# Nanobody mutations against very short patch repair endonuclease

Target, very short patch repair endonuclease: MADRLTPEQRRLNMSRIRCRDTKPEFAVRRALHSMGFRYRLHVGDLPGRPDLVLPKWRCVVQVHGCFWHGHGCALFRWPATRQEFWREKIAGNVRRDRRNEAELMERGWRLVTVWECALKGRLRLHEDEFRAALAESVRSAQSQCEISSRPEPPPYEA

Starting nanobody (both chains numbered sequentially): QVQLVESGGGLVQAGGSLRLSCAASESTFSYYDMGWFRQAPGPEREFVATISYNGRSTYYRNSVKGRFTISRDNAKNTVYLQMNNMKPEDTAVYYCAAGPSFRNVRIEFYIYWGQGTQVTVSS

Folding the sequences together gives this model.
């Protein structure tokens, strides 16, 4: 079975998917740029100061660390110490996130959230999967889209 | 800080129905995933059902699928558990719980808990 990627392209793709030196923010910017999407960084006059704004698509893209933003995925674990502090901190962050998202959508923006687990960890998306999901989300008519890891096993079995 | 108060528990005969309600403090309910857990005589609380903050995703313990329905009314800051065709094995204290943005059935992801309401199903 022939691999359509050159060896160099294959190594680069695998490095980007597995390399923990690449922050999710840079991975998203690189993907958008490589696919020809125009964006602005850190537009300060929008609620929540979203990471990326794509005016042509009336779309904001935000990149969330799974711990800091309370995402219940394989990457999330509560710290062993200061549990009351962390529970309140994360809960407060979630409240702020939901408020900002509602305000953005009220102002007519569509929202795409890229979770860290989409790009890091054992269930992360392959680069081609991630690029396809990102492009689809930016072009979507839906007001809110999320991109996360491949699914964990389904909920609770009897 | 979210406060949760369960109600609607009681005694029911096998095959009967019961509806639990959980009232939440006003301003934060709509920001959280909600769940119902239960504790029978024994060591641990077990997952029963969860519903996402926007109501679009639900998950159920296999033994209650088709019999129990979780729902929420964000305007009333209330989550419900409709329990139909109840069995003696459903006897437990039922707890309402809230957690940040988790699509997850794991108990450690729920940070706010109610005091519990007793449900007893007679054989």
């Amino acid at each position: 079975m022939a691999d359509r990627l050159t060896p160099e392209q294959r190594r680069l793709n695998m490095s980007r998917i597995r390399c923990r030196d690449t922050k999710p923010e840079f991975a998203v910017r690189r993907a958008l740029h490589s696919m020809g999407f125009r964006y602005r960084l850190h537009v300060g006059d929008l609620p929540g100061r979203p990471d990326l704004v794509l005016p042509k698509w009336r779309c904001v893209v935000q990149v969330h660390g799974c711990f800091w933003h309370g995402h219940g995925c394989a990457l999330f674990r509560w710290p062993a110490t200061r549990q009351e502090f962390w529970r309140e901190k994360i809960a407060g962050n979630v409240r702020r996130d939901r408020r900002n998202e509602a305000e953005l959508m009220e102002r007519g923006w569509r929202l795409v959230t890229v979770w860290e687990c989409a790009l890091k960890g054992r269930l992360r998306l392959h680069e081609d999967e991630f690029r396809a999901a990102l492009a689809e989300s930016v072009r979507s008519a839906q007001s809110q889209c999320e991109i996360s890891s491949r699914p964990e096993p389904p909920p609770y079995e009897a | 800080q979210v406060q949760l108060v369960e109600s609607g528990g009681g005694l029911v005969q096998a095959g009967g129905s019961l509806r639990l309600s959980c009232a939440a403090s006003e301003s934060t309910f709509s920001y959280y995933d909600m769940g119902w857990f239960r504790q029978a005589p024994g060591p641990e609380r077990e997952f029963v059902a969860t519903i996402s903050y926007n109501g679009r995703s639900t998950y159920y313990r296999n033994s209650v699928k088709g019999r129990f329905t979780i729902s929420r009314d964000n305007a009333k800051n209330t989550v419900y558990l409709q329990m139909n065709n109840m069995k003696p094995e459903d006897t437990a204290v039922y707890y309402c719980a809230a957690g940040p943005s988790f699509r997850n059935v794991r108990i450690e992801f729920y940070i706010y808990w109610g005091q519990g309401t007793q449900v007893t199903v007679s054989s």

All structures and binding outcomes here are computed, not measured.

## Round 1: R103Q

What happens when the binder's CDR3 Arg103 becomes glutamine?

Result: Predicted binding is essentially unchanged, so the starting design remains the current lead. Arginine only grazes target Gly72 and glutamine makes no lasting contact, suggesting that the charge contributes little at this stage.

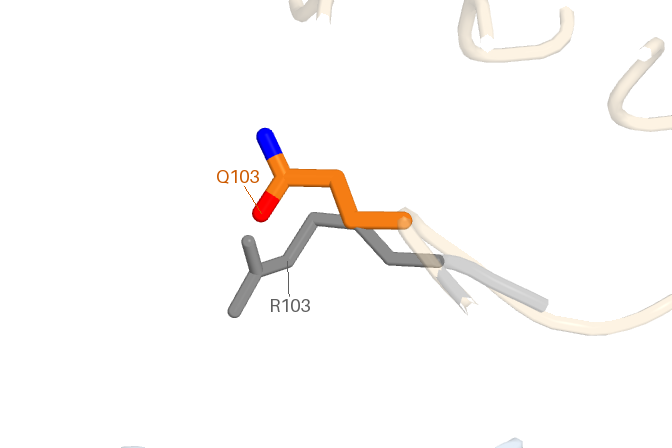
R103Q, with no target residue near enough to draw; close-ups show old side chains in gray, new ones in orange and target residues in blue. Only one of the repeated predictions is pictured each time, with dashes for its possible hydrogen bonds; only those that persist from model to model count as bonds in the text.

## Round 2: Y32G

How does CDR1 respond to glycine in place of Tyr32?

Result: Predicted binding is weaker, and the mutation is dropped. Tyrosine lies against the target's helical Ala91 and Arg95, hydrogen bonding to the Ala91 backbone and to Arg95. Glycine loses all of this and the binder shifts. A new salt bridge from binder Asp33 to target Arg98 apparently cannot compensate.

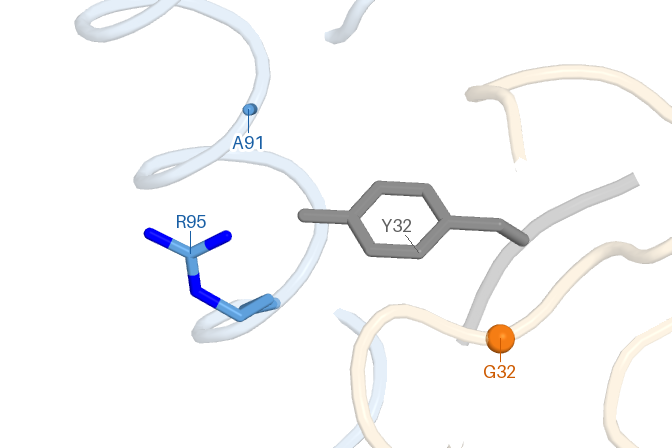
Y32G beside target Ala91 and Arg95.

## Round 3: P100L

What does leucine do at CDR3 position 100?

Result: The mutation is computed to be favorable and gives a new current lead. Proline touches target Val94, whereas leucine reaches Gly70, Phe76 and Trp78 in the target's loops. Its longer, branched side chain probably covers this largely nonpolar surface better.

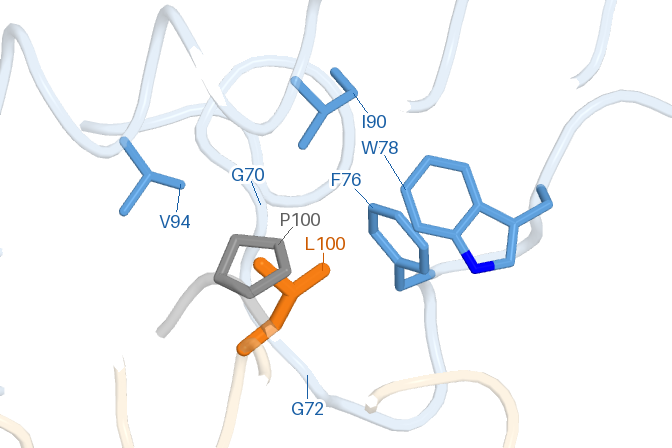
P100L with target Gly70, Phe76, Trp78, Ile90 and Val94.

## Round 4: Y31N

What follows from exchanging CDR1 Tyr31 for asparagine?

Result: Predicted binding is much weaker, so the current lead stands. Tyrosine rests against target Arg95, Arg98 and Arg99. Asparagine keeps the Arg95 contact and a main-chain hydrogen bond to Arg98, but no longer lies against Arg98 or Arg99. A broad aromatic ring seems to suit these flat, charged groups better than a small amide.

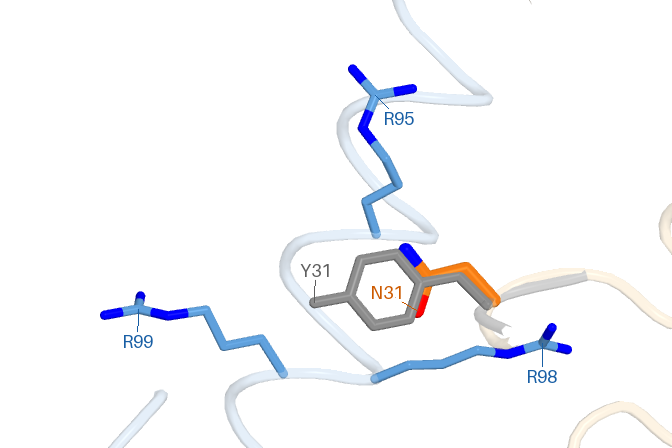
Y31N near target Arg95, Arg98 and Arg99.

## Round 5: N104D

What is the effect of aspartate at CDR3 position 104?

Result: There is little change in predicted binding, and the mutation is not adopted. Asparagine touches target Gly72 and hydrogen bonds to its backbone. Aspartate gives that up and sits near the like-charged target Glu152. Binder Leu100 gains a backbone hydrogen bond with Gly72, which may offset the loss.

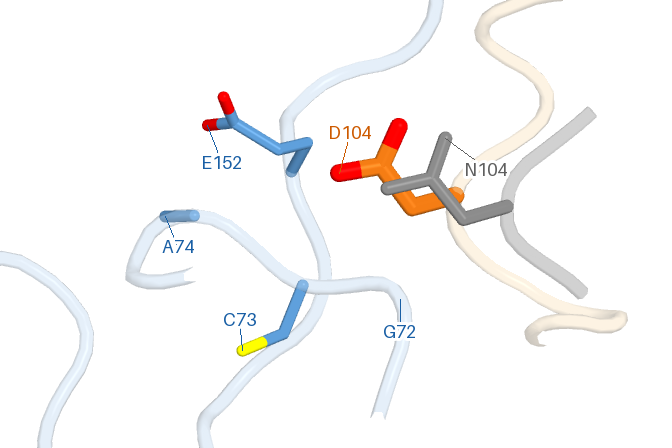
N104D with target Gly72, Cys73, Ala74 and Glu152.

## Round 6: Y31D/Y32M/Y59V/Y112F

How does the binder fare with these tyrosines replaced across its CDRs?

Result: The set is computed to be highly unfavorable and is discarded. In CDR1, Asp31 forms a salt bridge with target Arg99 but loses the ring's broad contact, while Met32 only brushes the helix that Tyr32 bonded to. CDR2 Val59 loses a faint contact with target Pro154, and CDR3 Phe112 sits closer against target Ala91. Earlier rounds point to CDR1 as the likely cause, though no mutation is isolated here.

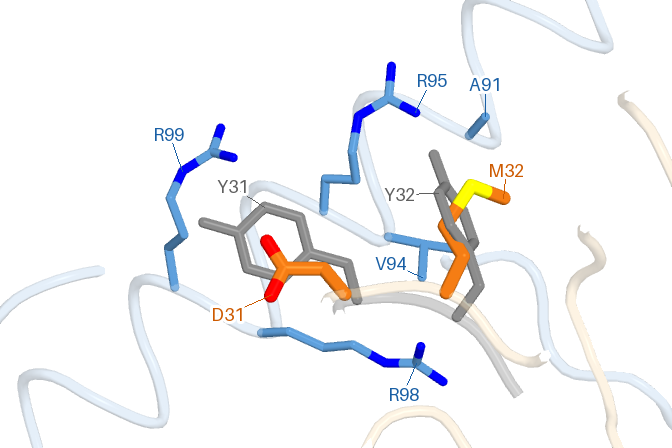
Y31D/Y32M beside target Ala91, Val94, Arg95, Arg98 and Arg99.

## Round 7: Y32G/N104M/R106H/Y112S

What if glycine at CDR1 position 32 accompanies changes in CDR3?

Result: Predicted binding is far weaker, leaving the current lead in place. Gly32 again gives up the helix contacts and the binder shifts. Met104 touches target Gly72 without asparagine's hydrogen bond. His106 removes a positive charge near target Arg77, but neither it nor Ser112 holds a contact. Y32G is unfavorable alone and probably explains part of the decline.

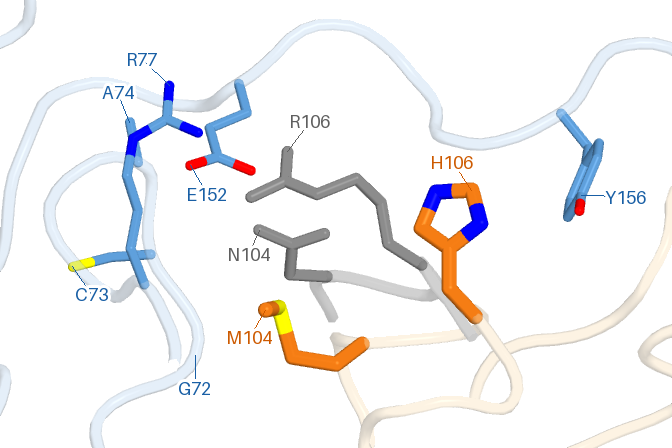
N104M/R106H with target Gly72, Arg77, Glu152 and Tyr156.

## Round 8: T28D/S101D/N104D/R106S

What comes of adding aspartates to CDR1 and CDR3 while removing an arginine?

Result: Predicted binding is stronger, and the whole set enters the current lead. Asp28 keeps threonine's contact with target Arg95 and adds a salt bridge. Asp101 hydrogen bonds to the backbone of target Gly72, which serine only skimmed, while Asp104 loses its bond there. Ser106 removes a possible repulsion with target Arg77.

Elsewhere, binder Asp33 pairs with target Arg98, and binder Leu100 leaves target Gly70 and gains Ala91 and Val94. Better charge matching is a plausible explanation, but the credit cannot be divided from this round.

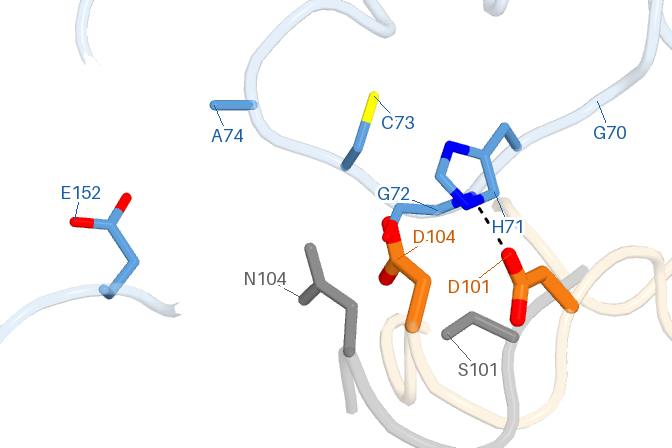
S101D/N104D near target Gly70, His71, Gly72 and Glu152.

## Round 9: Y31W/Y32F/Y53E/L100D

How do different CDR1 rings work alongside acids in CDR2 and CDR3?

Result: This combination is computed to be very unfavorable and is set aside. No reliable binding arrangement emerges, so the new contacts are unknown. Trp31 enlarges the ring, Phe32 lacks the hydroxyl, and Glu53 replaces a tyrosine that touched target Arg98 and hydrogen bonded to Gln144. Asp100 puts charge where leucine met target Trp78, Ile90, Ala91 and Val94. Any of these could contribute.

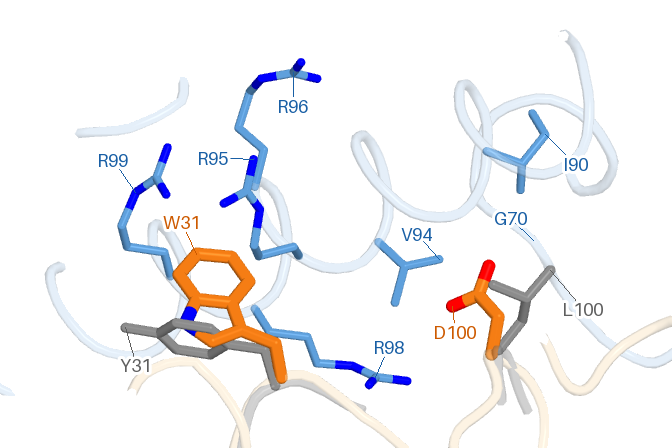
L100D/Y31W laid onto the earlier design's pose, with target Ile90, Val94, Arg95, Arg98 and Arg99.

## Round 10: F109Y

What does adding a hydroxyl to CDR3 Phe109 do?

Result: Predicted binding is much weaker, and phenylalanine stays. Its ring nestles against target His71, Gly72 and Phe76. The tyrosine variant has no dependable modelled pose, so contacts cannot explain the result. The site may lack room or a partner for the hydroxyl.

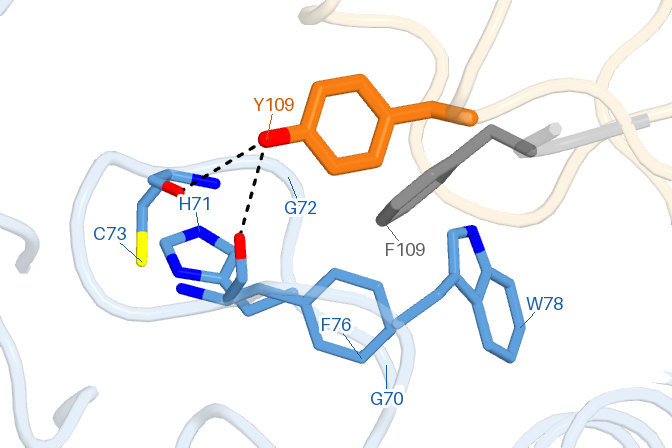
F109Y with target His71, Gly72, Phe76 and Trp78.

## Round 11: D28T/L100P/D101S/I111V

What happens when positions 28, 100 and 101 revert and CDR3 Ile111 is shortened?

Result: Together the mutations are computed to be strongly unfavorable, and none is kept. Thr28 loses the salt bridge to target Arg95, Pro100 retains only Val94, and Ser101 loses the hydrogen bond to Gly72. Val111 still touches target Arg87 but no longer Ala91. Binder Tyr32 also lets go of Ala91, so the cost is probably spread across the interface.

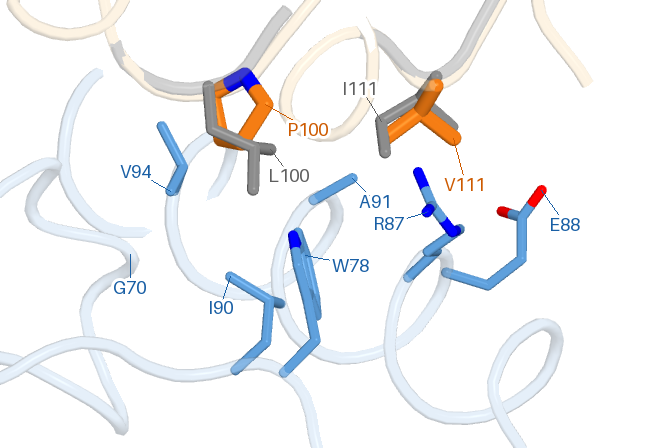
L100P/I111V among target Trp78, Arg87, Ile90, Ala91 and Val94.

## Round 12: D104N

How does asparagine behave at CDR3 position 104 now that Asp101 is present?

Result: Predicted binding is stronger, making this the current lead. Aspartate only grazes target Gly72, while asparagine settles against it and restores the backbone hydrogen bond. The amide can donate a hydrogen bond, which a charged carboxylate cannot. The two residues were about equal in round 5, so the preference seems to depend on the surrounding sequence, perhaps the nearby charge of Asp101.

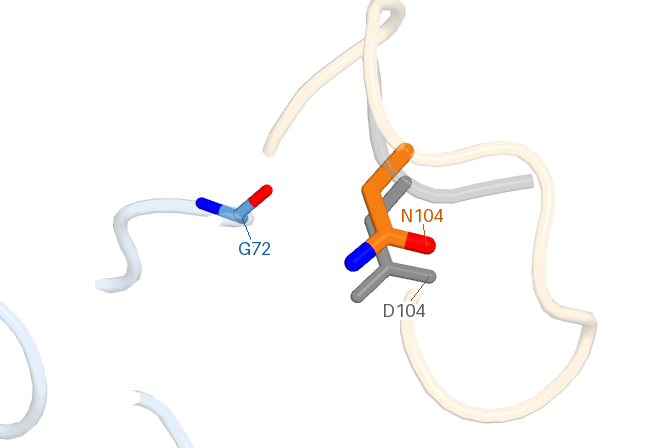
D104N beside target Gly72.

## Round 13: D101N

What does the same acid-to-amide exchange do at CDR3 position 101?

Result: It is computed to be unfavorable, so Asp101 remains. Aspartate hydrogen bonds to the backbone of target Gly72, whereas asparagine only skims His71 and Gly72. This position may need a strong hydrogen-bond acceptor.

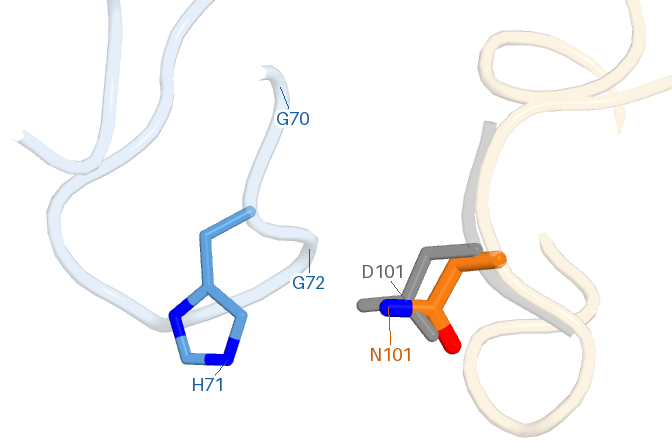
D101N with target Gly70, His71 and Gly72.

## Round 14: Y31N/L100F/D101A/I111R

How does asparagine at CDR1 position 31 combine with a remodelled CDR3?

Result: Predicted binding is far weaker, and the current lead is retained. The binder shifts, and Asn31 keeps only its main-chain bond to target Arg98. Phe100 touches target Val94 and Arg95 but misses Trp78, Ile90 and Ala91, and Ala101 loses the Gly72 bond. Arg111 trades contacts with target Trp78, Arg87 and Ala91 for a salt bridge to Glu88. That bridge apparently cannot repay the combined losses, which include binder Asp28's pairing with target Arg95.

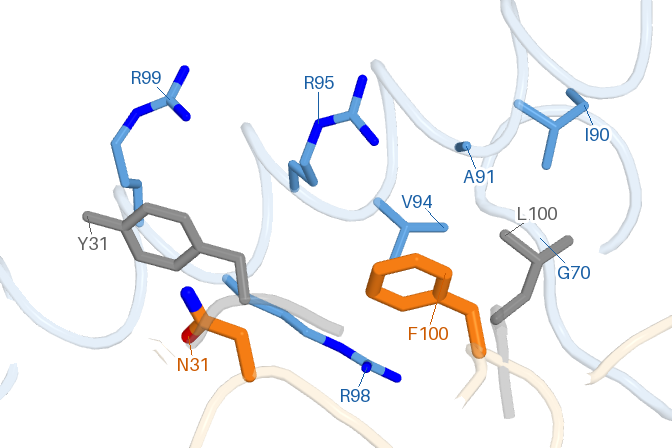
L100F/Y31N near target Ile90, Ala91, Val94, Arg95 and Arg98.

## Round 15: L100F

What does phenylalanine at CDR3 position 100 do on its own?

Result: The mutation is computed to be highly unfavorable, and leucine stays. The ring keeps leucine's contacts with target Trp78, Ile90, Ala91 and Val94 and adds Gly70, but the main-chain bond to Arg98 disappears. Binder Arg103 loses a salt bridge to target Glu146, and binder Phe109 loses target His71. These changes only partly explain so large a drop; the rigid ring may displace the loop.

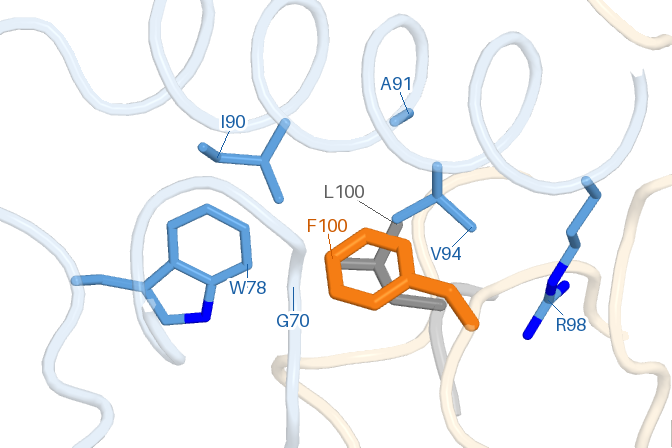
L100F with target Gly70, Trp78, Ile90, Ala91, Val94 and Arg98.

## What does this target want from a binder?

The best design comes from round 12 and carries T28D/P100L/S101D/R106S. Its predicted binding is far stronger than the starting nanobody's, with a confidently modelled interface.

Final sequence: QVQLVESGGGLVQAGGSLRLSCAASESDFSYYDMGWFRQAPGPEREFVATISYNGRSTYYRNSVKGRFTISRDNAKNTVYLQMNNMKPEDTAVYYCAAGLDFRNVSIEFYIYWGQGTQVTVSS

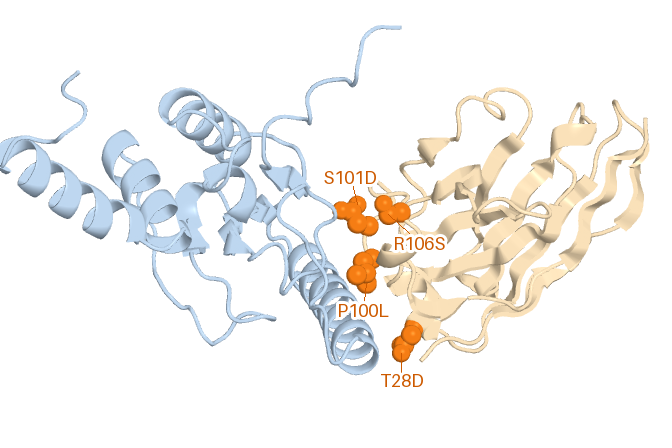
The final complex, with the target in pale blue, the binder in pale orange and side chains that differ from the start as orange spheres.

Against the target's arginine-rich helix, the predictions favor tyrosines at binder positions 31 and 32. Binder Asp28 and Asp33 complement them by pairing with target Arg95 and Arg98, although neither is tested alone.

In CDR3, they favor leucine at 100, over both proline and phenylalanine, for the nonpolar patch of target Trp78, Ile90, Ala91 and Val94. Binder Ile111 covers neighboring surface. At the target's Gly72 loop, they favor aspartate at 101 and asparagine at 104 for backbone hydrogen bonds, with phenylalanine at 109.

The predictions argue against shrinking the CDR1 rings, putting a ring at 100, replacing the acid at 101 with an amide or adding a hydroxyl at 109. New salt bridges appear in several designs with weaker predicted binding, so charge pairing seems to help only when the surrounding fit is preserved.